# Side-chain replacements in an antibody Fv modelled against RNA pyrophosphohydrolase

An arginine on a helix of RNA pyrophosphohydrolase, from the Terrabacteria group, sets a positive charge beside a small hydrophobic patch. Together with nearby strands and loops, they form the site studied here. All structures are computer models, and every effect on binding is predicted from them rather than measured.

Target sequence: MTVRSSVQALILRERHVLVVVKRDAQGELYVLPGGGQEFGETLEQAVARECREEIGARVRVEGLLTVREFISGHHPTSSEPPGVHVVNHVFACTLLEEPRPGHAGDPDQEGVRWLPLEALPRLRFFPRRLAELLARGLEIPSYLGDVN

Starting antibody Fv: VH: EVQLQESGPSLVKPSQTLSLTCSVTGDSVTNKYWSWIRKFPGNKLEYMGYIYDDGNTSYHPSLKSRISITRDTSKNQYYLQLNSVTTEDTATYYCASLQDGVWGAGTTVTVSS VL: DIVLTQSPATLSVTPGDSVSLSCRASQSVIILLHWYQQKSHESPRLLIKYASDLMSGIPSRFSGSGSGTDFTLSINSVETEDFGMYFCQQFVSPYITFGGGTKLEIK

This is the structural model for those sequences.
Amino acid sequence: MTVRSSVQALILRERHVLVVVKRDAQGELYVLPGGGQEFGETLEQAVARECREEIGARVRVEGLLTVREFISGHHPTSSEPPGVHVVNHVFACTLLEEPRPGHAGDPDQEGVRWLPLEALPRLRFFPRRLAELLARGLEIPSYLGDVN
Amino acid sequence: EVQLQESGPSLVKPSQTLSLTCSVTGDSVTNKYWSWIRKFPGNKLEYMGYIYDDGNTSYHPSLKSRISITRDTSKNQYYLQLNSVTTEDTATYYCASLQDGVWGAGTTVTVSS
Amino acid sequence: DIVLTQSPATLSVTPGDSVSLSCRASQSVIILLHWYQQKSHESPRLLIKYASDLMSGIPSRFSGSGSGTDFTLSINSVETEDFGMYFCQQFVSPYITFGGGTKLEIK
């Protein structure tokens, strides 16, 4: 069992956030674009790579916003398997081009969506603490803790 | 609680600029998103745009070349300016907080020679 | 733009009847759909947020359901004060749109 480093991109436009649509047993859920840091890359390189892979767009990385952890055993309502521990680094990013809405050749099949910030607490957006902060326009602490 | 009231002319000539004021009480214009919506004869509602809590604006693309929404935080008011009106702009104009679902009473504006 | 299609355009009922009003979106709005009532000579009144969340002060005979593209406003046992226009509104897009409305009128 290992602690993994990951990154996510916070991309805001017109009081909307860009999300990736995922599914679990409870239906659709929404997360920031991102994924694991690979050996040999910096966190900024990782978030730029994940944006190209997940949303099909280049981004300018503006800076680190916050760090949070996710320890799956501490969140019994999570659909993640046991033994997951991630240190997640959230970066402010700006789109350099329009995101691609789906997989190559299959427009609108899965998802990249814009969601209004005020609705995030009512939607299955994760992490939940970030949904509340964004919806209320509150300052985001530099460390969010172990949050689902 | 939040209340909104529109004011402005009821008659505007074609090619002129329509200017309306929304007076807000019960909350600050810097706390919410504030919108302008109009209702055409025949009951069709059209969102025109809004001004965000930070003062930035978003406009419907069909109006973007001739609409302006501004605010005055000291008077707790926000404004609609619609340039180059035609008879097709005849409508009842509402200011609203769509977040709260609160609308003003509406003001009917006729565009006619 | 996301087109919202409301049906029926007019619904004639007797007080005491139960009714359902439909709103269909041209693409998914998830649950980001609101319902308004507008009576003659009044401003719109928000009844339901997020497809199903009844606003404070709205009678419990009103309810909303649906997600994605198909939404329903239900009124159990219509009262005389309920007659008027009903609109749906989506806000998943920054370019907010409204349905064409359903007129609820006395038979």

Heavy- and light-chain residues carry the prefixes H: and L:, and target residues carry none. Numbering is sequential along each chain.

## 1. Glutamine in place of L:Asp53

In the starting design, L:Asp53 of CDR-L2 forms a salt bridge with Arg122, the helix arginine. The glutamine variant ranks far worse and is set aside. It yields no reliable binding pose, which suggests that a neutral amide cannot stand in for the negative charge.

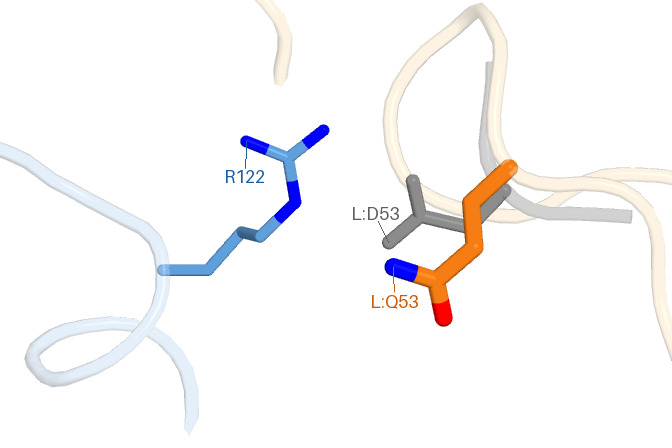
Glutamine (orange) in place of L:Asp53 (gray), overlaid on the earlier pose, with target Arg122 (blue). The close-ups each come from a single predicted structure, whose polar contacts are dashed; some don't hold up in repeat predictions, and the text doesn't count them.

## 2. Asparagine in place of H:Asp53

This CDR-H2 aspartate pairs with Arg15 in a target loop. With asparagine, predicted affinity is higher, and the variant becomes the best design so far. The new residue makes no persistent target contact, but H:Tyr52 gains a hydrogen bond to Arg15. Removing the charge may free the arginine to settle against the tyrosine.

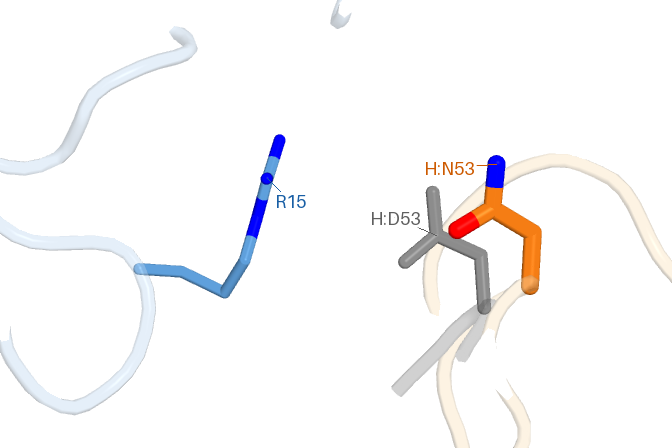
Asparagine in place of H:Asp53, with Arg15.

## 3. Histidine in place of L:Val92

L:Val92, in CDR-L3, makes a backbone hydrogen bond to His16. Histidine comes out ahead in the prediction and is carried forward. It preserves that bond while packing against Arg113 and hydrogen bonding to it. The gain probably comes from the imidazole, which offers a flat face and polar atoms that valine lacks.

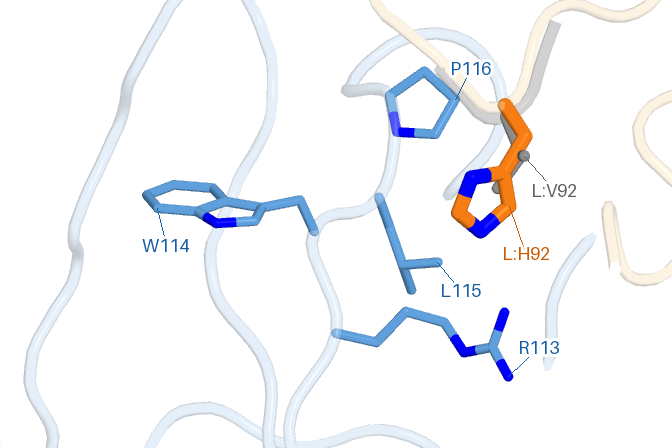
Histidine in place of L:Val92, with Arg113, Trp114, Leu115 and Pro116.

## 4. Leucine in place of H:Tyr33

H:Tyr33 of CDR-H1 initially lay against Arg15, but in the best design so far it packs on Glu118 and hydrogen bonds to it. The calculation favors leucine, which is retained. Leucine has no lasting contact with the target, while H:Ser58 acquires a hydrogen bond to Glu14. The benefit may be indirect, with the smaller side chain letting the heavy chain sit differently.

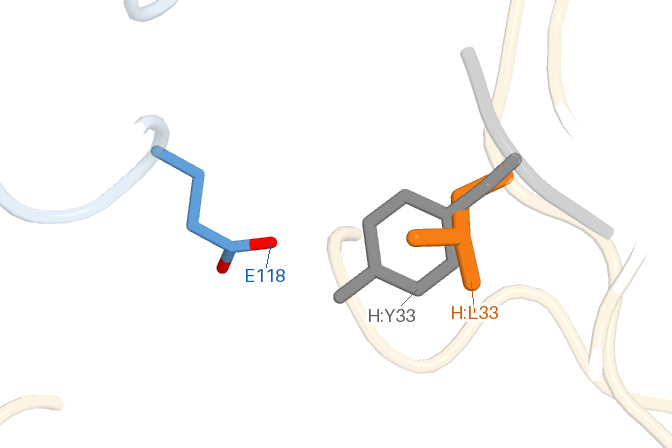
Leucine in place of H:Tyr33, with Glu118.

## 5. Isoleucine in place of H:Gln99

From CDR-H3, H:Gln99 both touches Glu118 and hydrogen bonds to it. The ranking is essentially unchanged with isoleucine, so glutamine stays. Isoleucine still packs there, but the hydrogen bond disappears, as does the contact between L:Phe91 and Glu118. These interactions seem to contribute little overall.

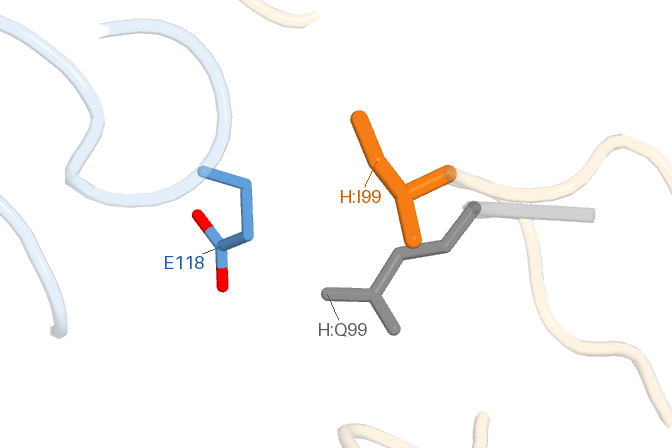
Isoleucine in place of H:Gln99, with Glu118.

## 6. Tyrosine in place of L:Asp53

Here the aspartate paired with Arg122 gives way to an aromatic residue. The variant falls far behind in the prediction and is dropped. No dependable pose emerges. Although aromatic rings can stack with arginine, both this result and the glutamine one point to a need for the carboxylate.

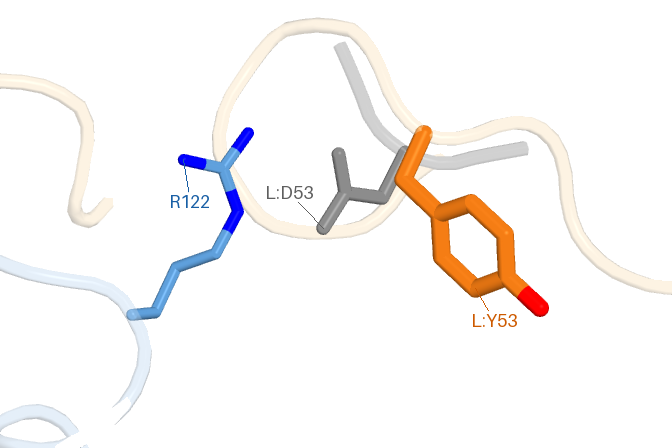
Tyrosine in place of L:Asp53, overlaid on the earlier pose, with Arg122.

## 7. Arginine in place of H:Ser58

H:Ser58, in CDR-H2, hydrogen bonds to the loop residue Glu14. Arginine ranks worse, and serine is kept. The arginine does pack against Glu14 and form a salt bridge, so the contacts alone do not explain the decline. Ordering and desolvating a long, charged side chain may cost more than the pairing returns.

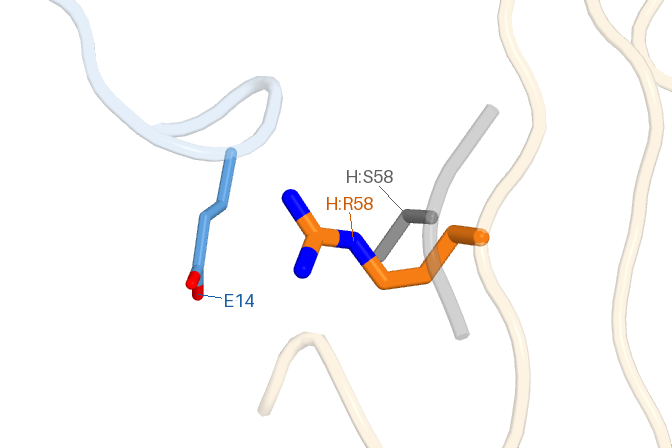
Arginine in place of H:Ser58, with Glu14.

## 8. Asparagine in place of L:Pro94

This CDR-L3 proline rests against Glu14 and His16. Predicted affinity is much lower with asparagine, and the replacement is discarded. Asparagine touches the same residues and hydrogen bonds to Glu14, but H:Ser58 loses its own bond to that glutamate. Besides this exchange, the loop may suffer from losing proline's rigidity.

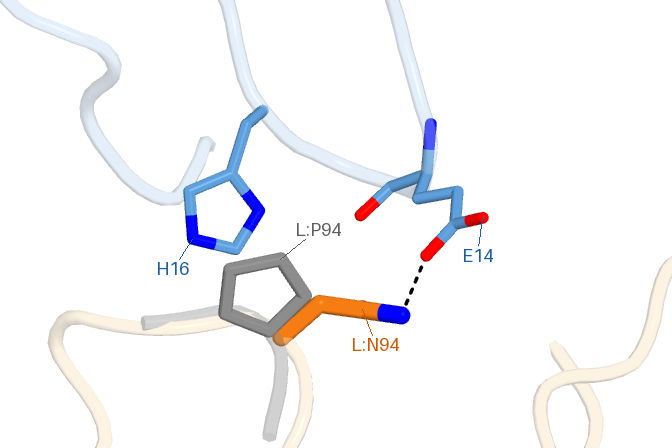
Asparagine in place of L:Pro94, with Glu14 and His16.

## 9. Arginine in place of L:His92

The histidine introduced earlier engages Arg113 and bonds through its backbone to His16. Arginine is strongly disfavored by the calculation, so histidine remains. The modelling cannot place this variant with confidence. Unlike valine or a largely neutral histidine, arginine brings a full positive charge, which Arg113 probably repels.

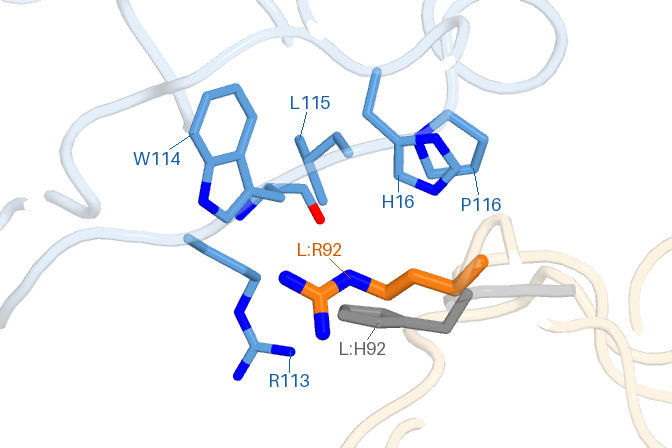
Arginine in place of L:His92, overlaid on the earlier pose, with His16, Arg113, Trp114, Leu115 and Pro116.

## 10. Lysine in place of H:Ser58

The serine that hydrogen bonds to Glu14 is now exchanged for another basic residue. This variant comes out behind in the prediction and is not adopted. Like arginine, lysine forms a salt bridge with Glu14, so a short, neutral donor appears to suit this position better than a long cation.

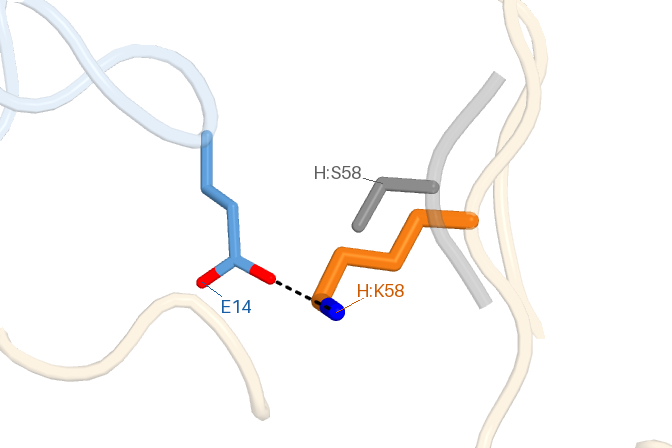
Lysine in place of H:Ser58, with Glu14.

## 11. Serine in place of L:Ile30

L:Ile30 of CDR-L1 lies against the strand residues Tyr30 and Arg113. Serine lowers the predicted affinity, leaving isoleucine in place. It only grazes Tyr30 and Leu123; meanwhile, L:Leu32 loses contact with Ala119, and L:His92 loses its hydrogen bond to Arg113. Isoleucine's bulk probably both covers this surface and steadies neighboring contacts.

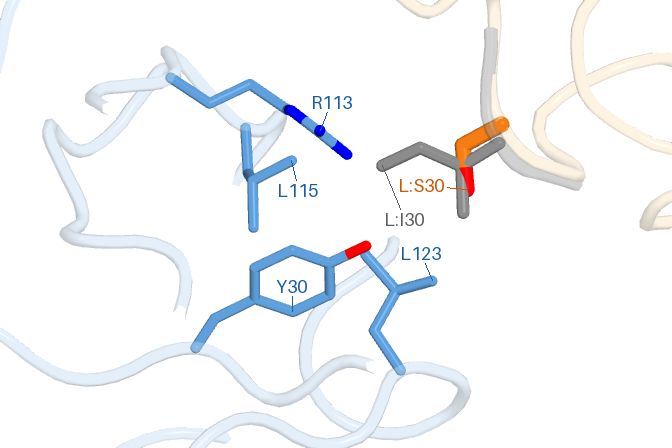
Serine in place of L:Ile30, with Tyr30, Arg113, Leu115 and Leu123.

## 12. Isoleucine in place of L:Phe91

The ring of L:Phe91, in CDR-L3, spans Pro116, Glu118 and Ala119 at the start of the helix. The variant ranks about level with the best design so far, which keeps phenylalanine. Isoleucine reaches only Glu118, implying that the ring's wider coverage is dispensable.

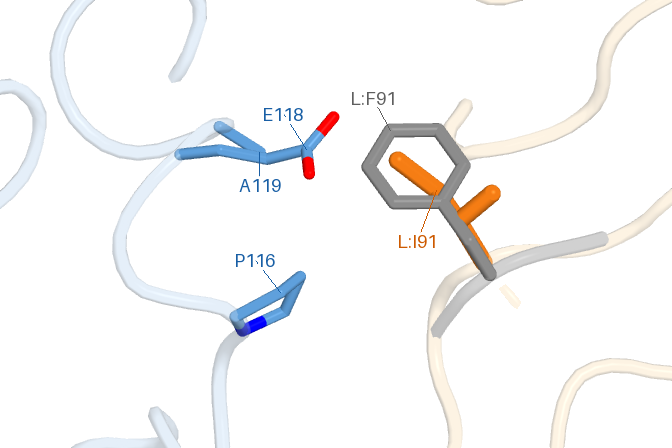
Isoleucine in place of L:Phe91, with Pro116, Glu118 and Ala119.

## 13. Tyrosine in place of L:Ile31

L:Ile31, in CDR-L1, nestles against Arg122 and Leu123. The tyrosine variant ranks far worse and goes no further. Its pose is too uncertain to assign contacts, but the ring may be too large for the space beside the Arg122 salt bridge.

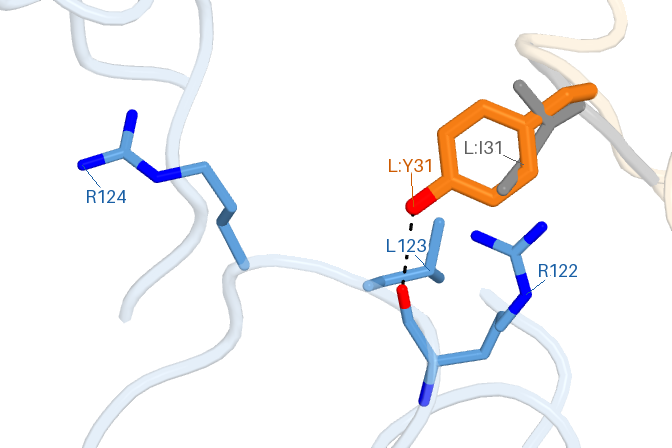
Tyrosine in place of L:Ile31, overlaid on the earlier pose, with Arg122, Leu123 and Arg124.

## 14. Leucine in place of L:Ile31

The same isoleucine, in contact with Arg122 and Leu123, is exchanged for its isomer. The calculation disfavors leucine, and isoleucine is retained. Leucine touches the same residues, so the contacts offer no explanation. Taken with the tyrosine result, this suggests a close fit to isoleucine's β-branched shape.

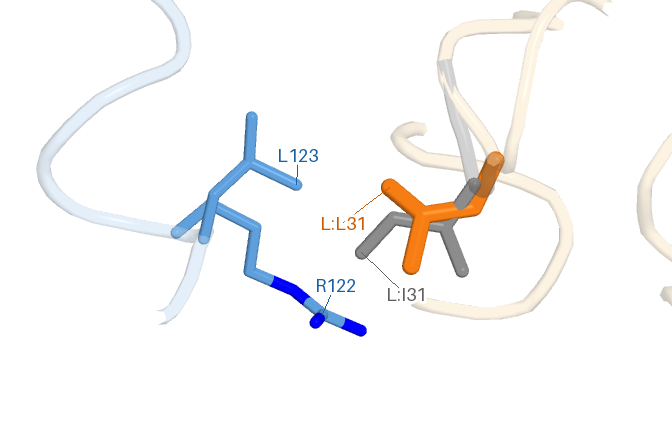
Leucine in place of L:Ile31, with Arg122 and Leu123.

## The resulting design and what the site favors

The best design overall is variant 4, which combines H:Asn53, L:His92 and H:Leu33. It ranks far better than the starting design, and its interface is predicted with confidence.

Final sequence: VH: EVQLQESGPSLVKPSQTLSLTCSVTGDSVTNKLWSWIRKFPGNKLEYMGYIYNDGNTSYHPSLKSRISITRDTSKNQYYLQLNSVTTEDTATYYCASLQDGVWGAGTTVTVSS VL: DIVLTQSPATLSVTPGDSVSLSCRASQSVIILLHWYQQKSHESPRLLIKYASDLMSGIPSRFSGSGSGTDFTLSINSVETEDFGMYFCQQFHSPYITFGGGTKLEIK

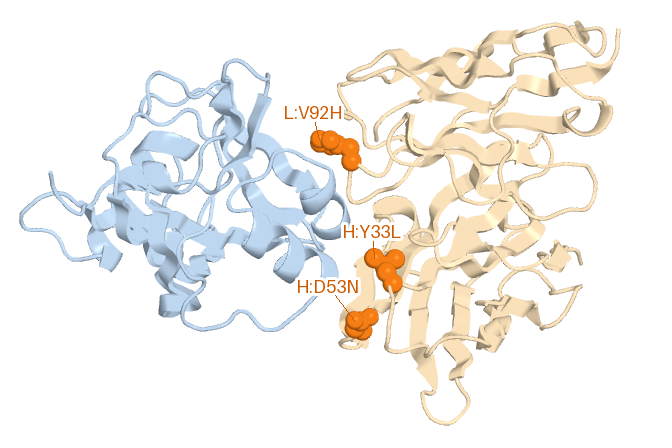
The final complex, with the target pale blue, the binder pale orange and side chains that differ from the start as orange spheres.

The predictions favor an interface carried largely by the light chain: aspartate at L:53 opposite Arg122, isoleucines at L:30 and L:31, histidine at L:92 against Arg113, and proline at L:94 over Glu14 and His16. L:Leu32 and L:Tyr50 also cover the helix region, although neither is varied here. Near Glu118, both L:91 and H:99 tolerate isoleucine.

On the heavy chain, the calculations prefer modest, uncharged side chains: leucine at H:33, asparagine at H:53 and serine at H:58, with H:Tyr52 engaging Arg15. They argue against removing the charge at L:53, placing arginine at L:92, shrinking L:30, reshaping L:31, giving up the proline at L:94, or reaching for Glu14 with a long basic residue at H:58.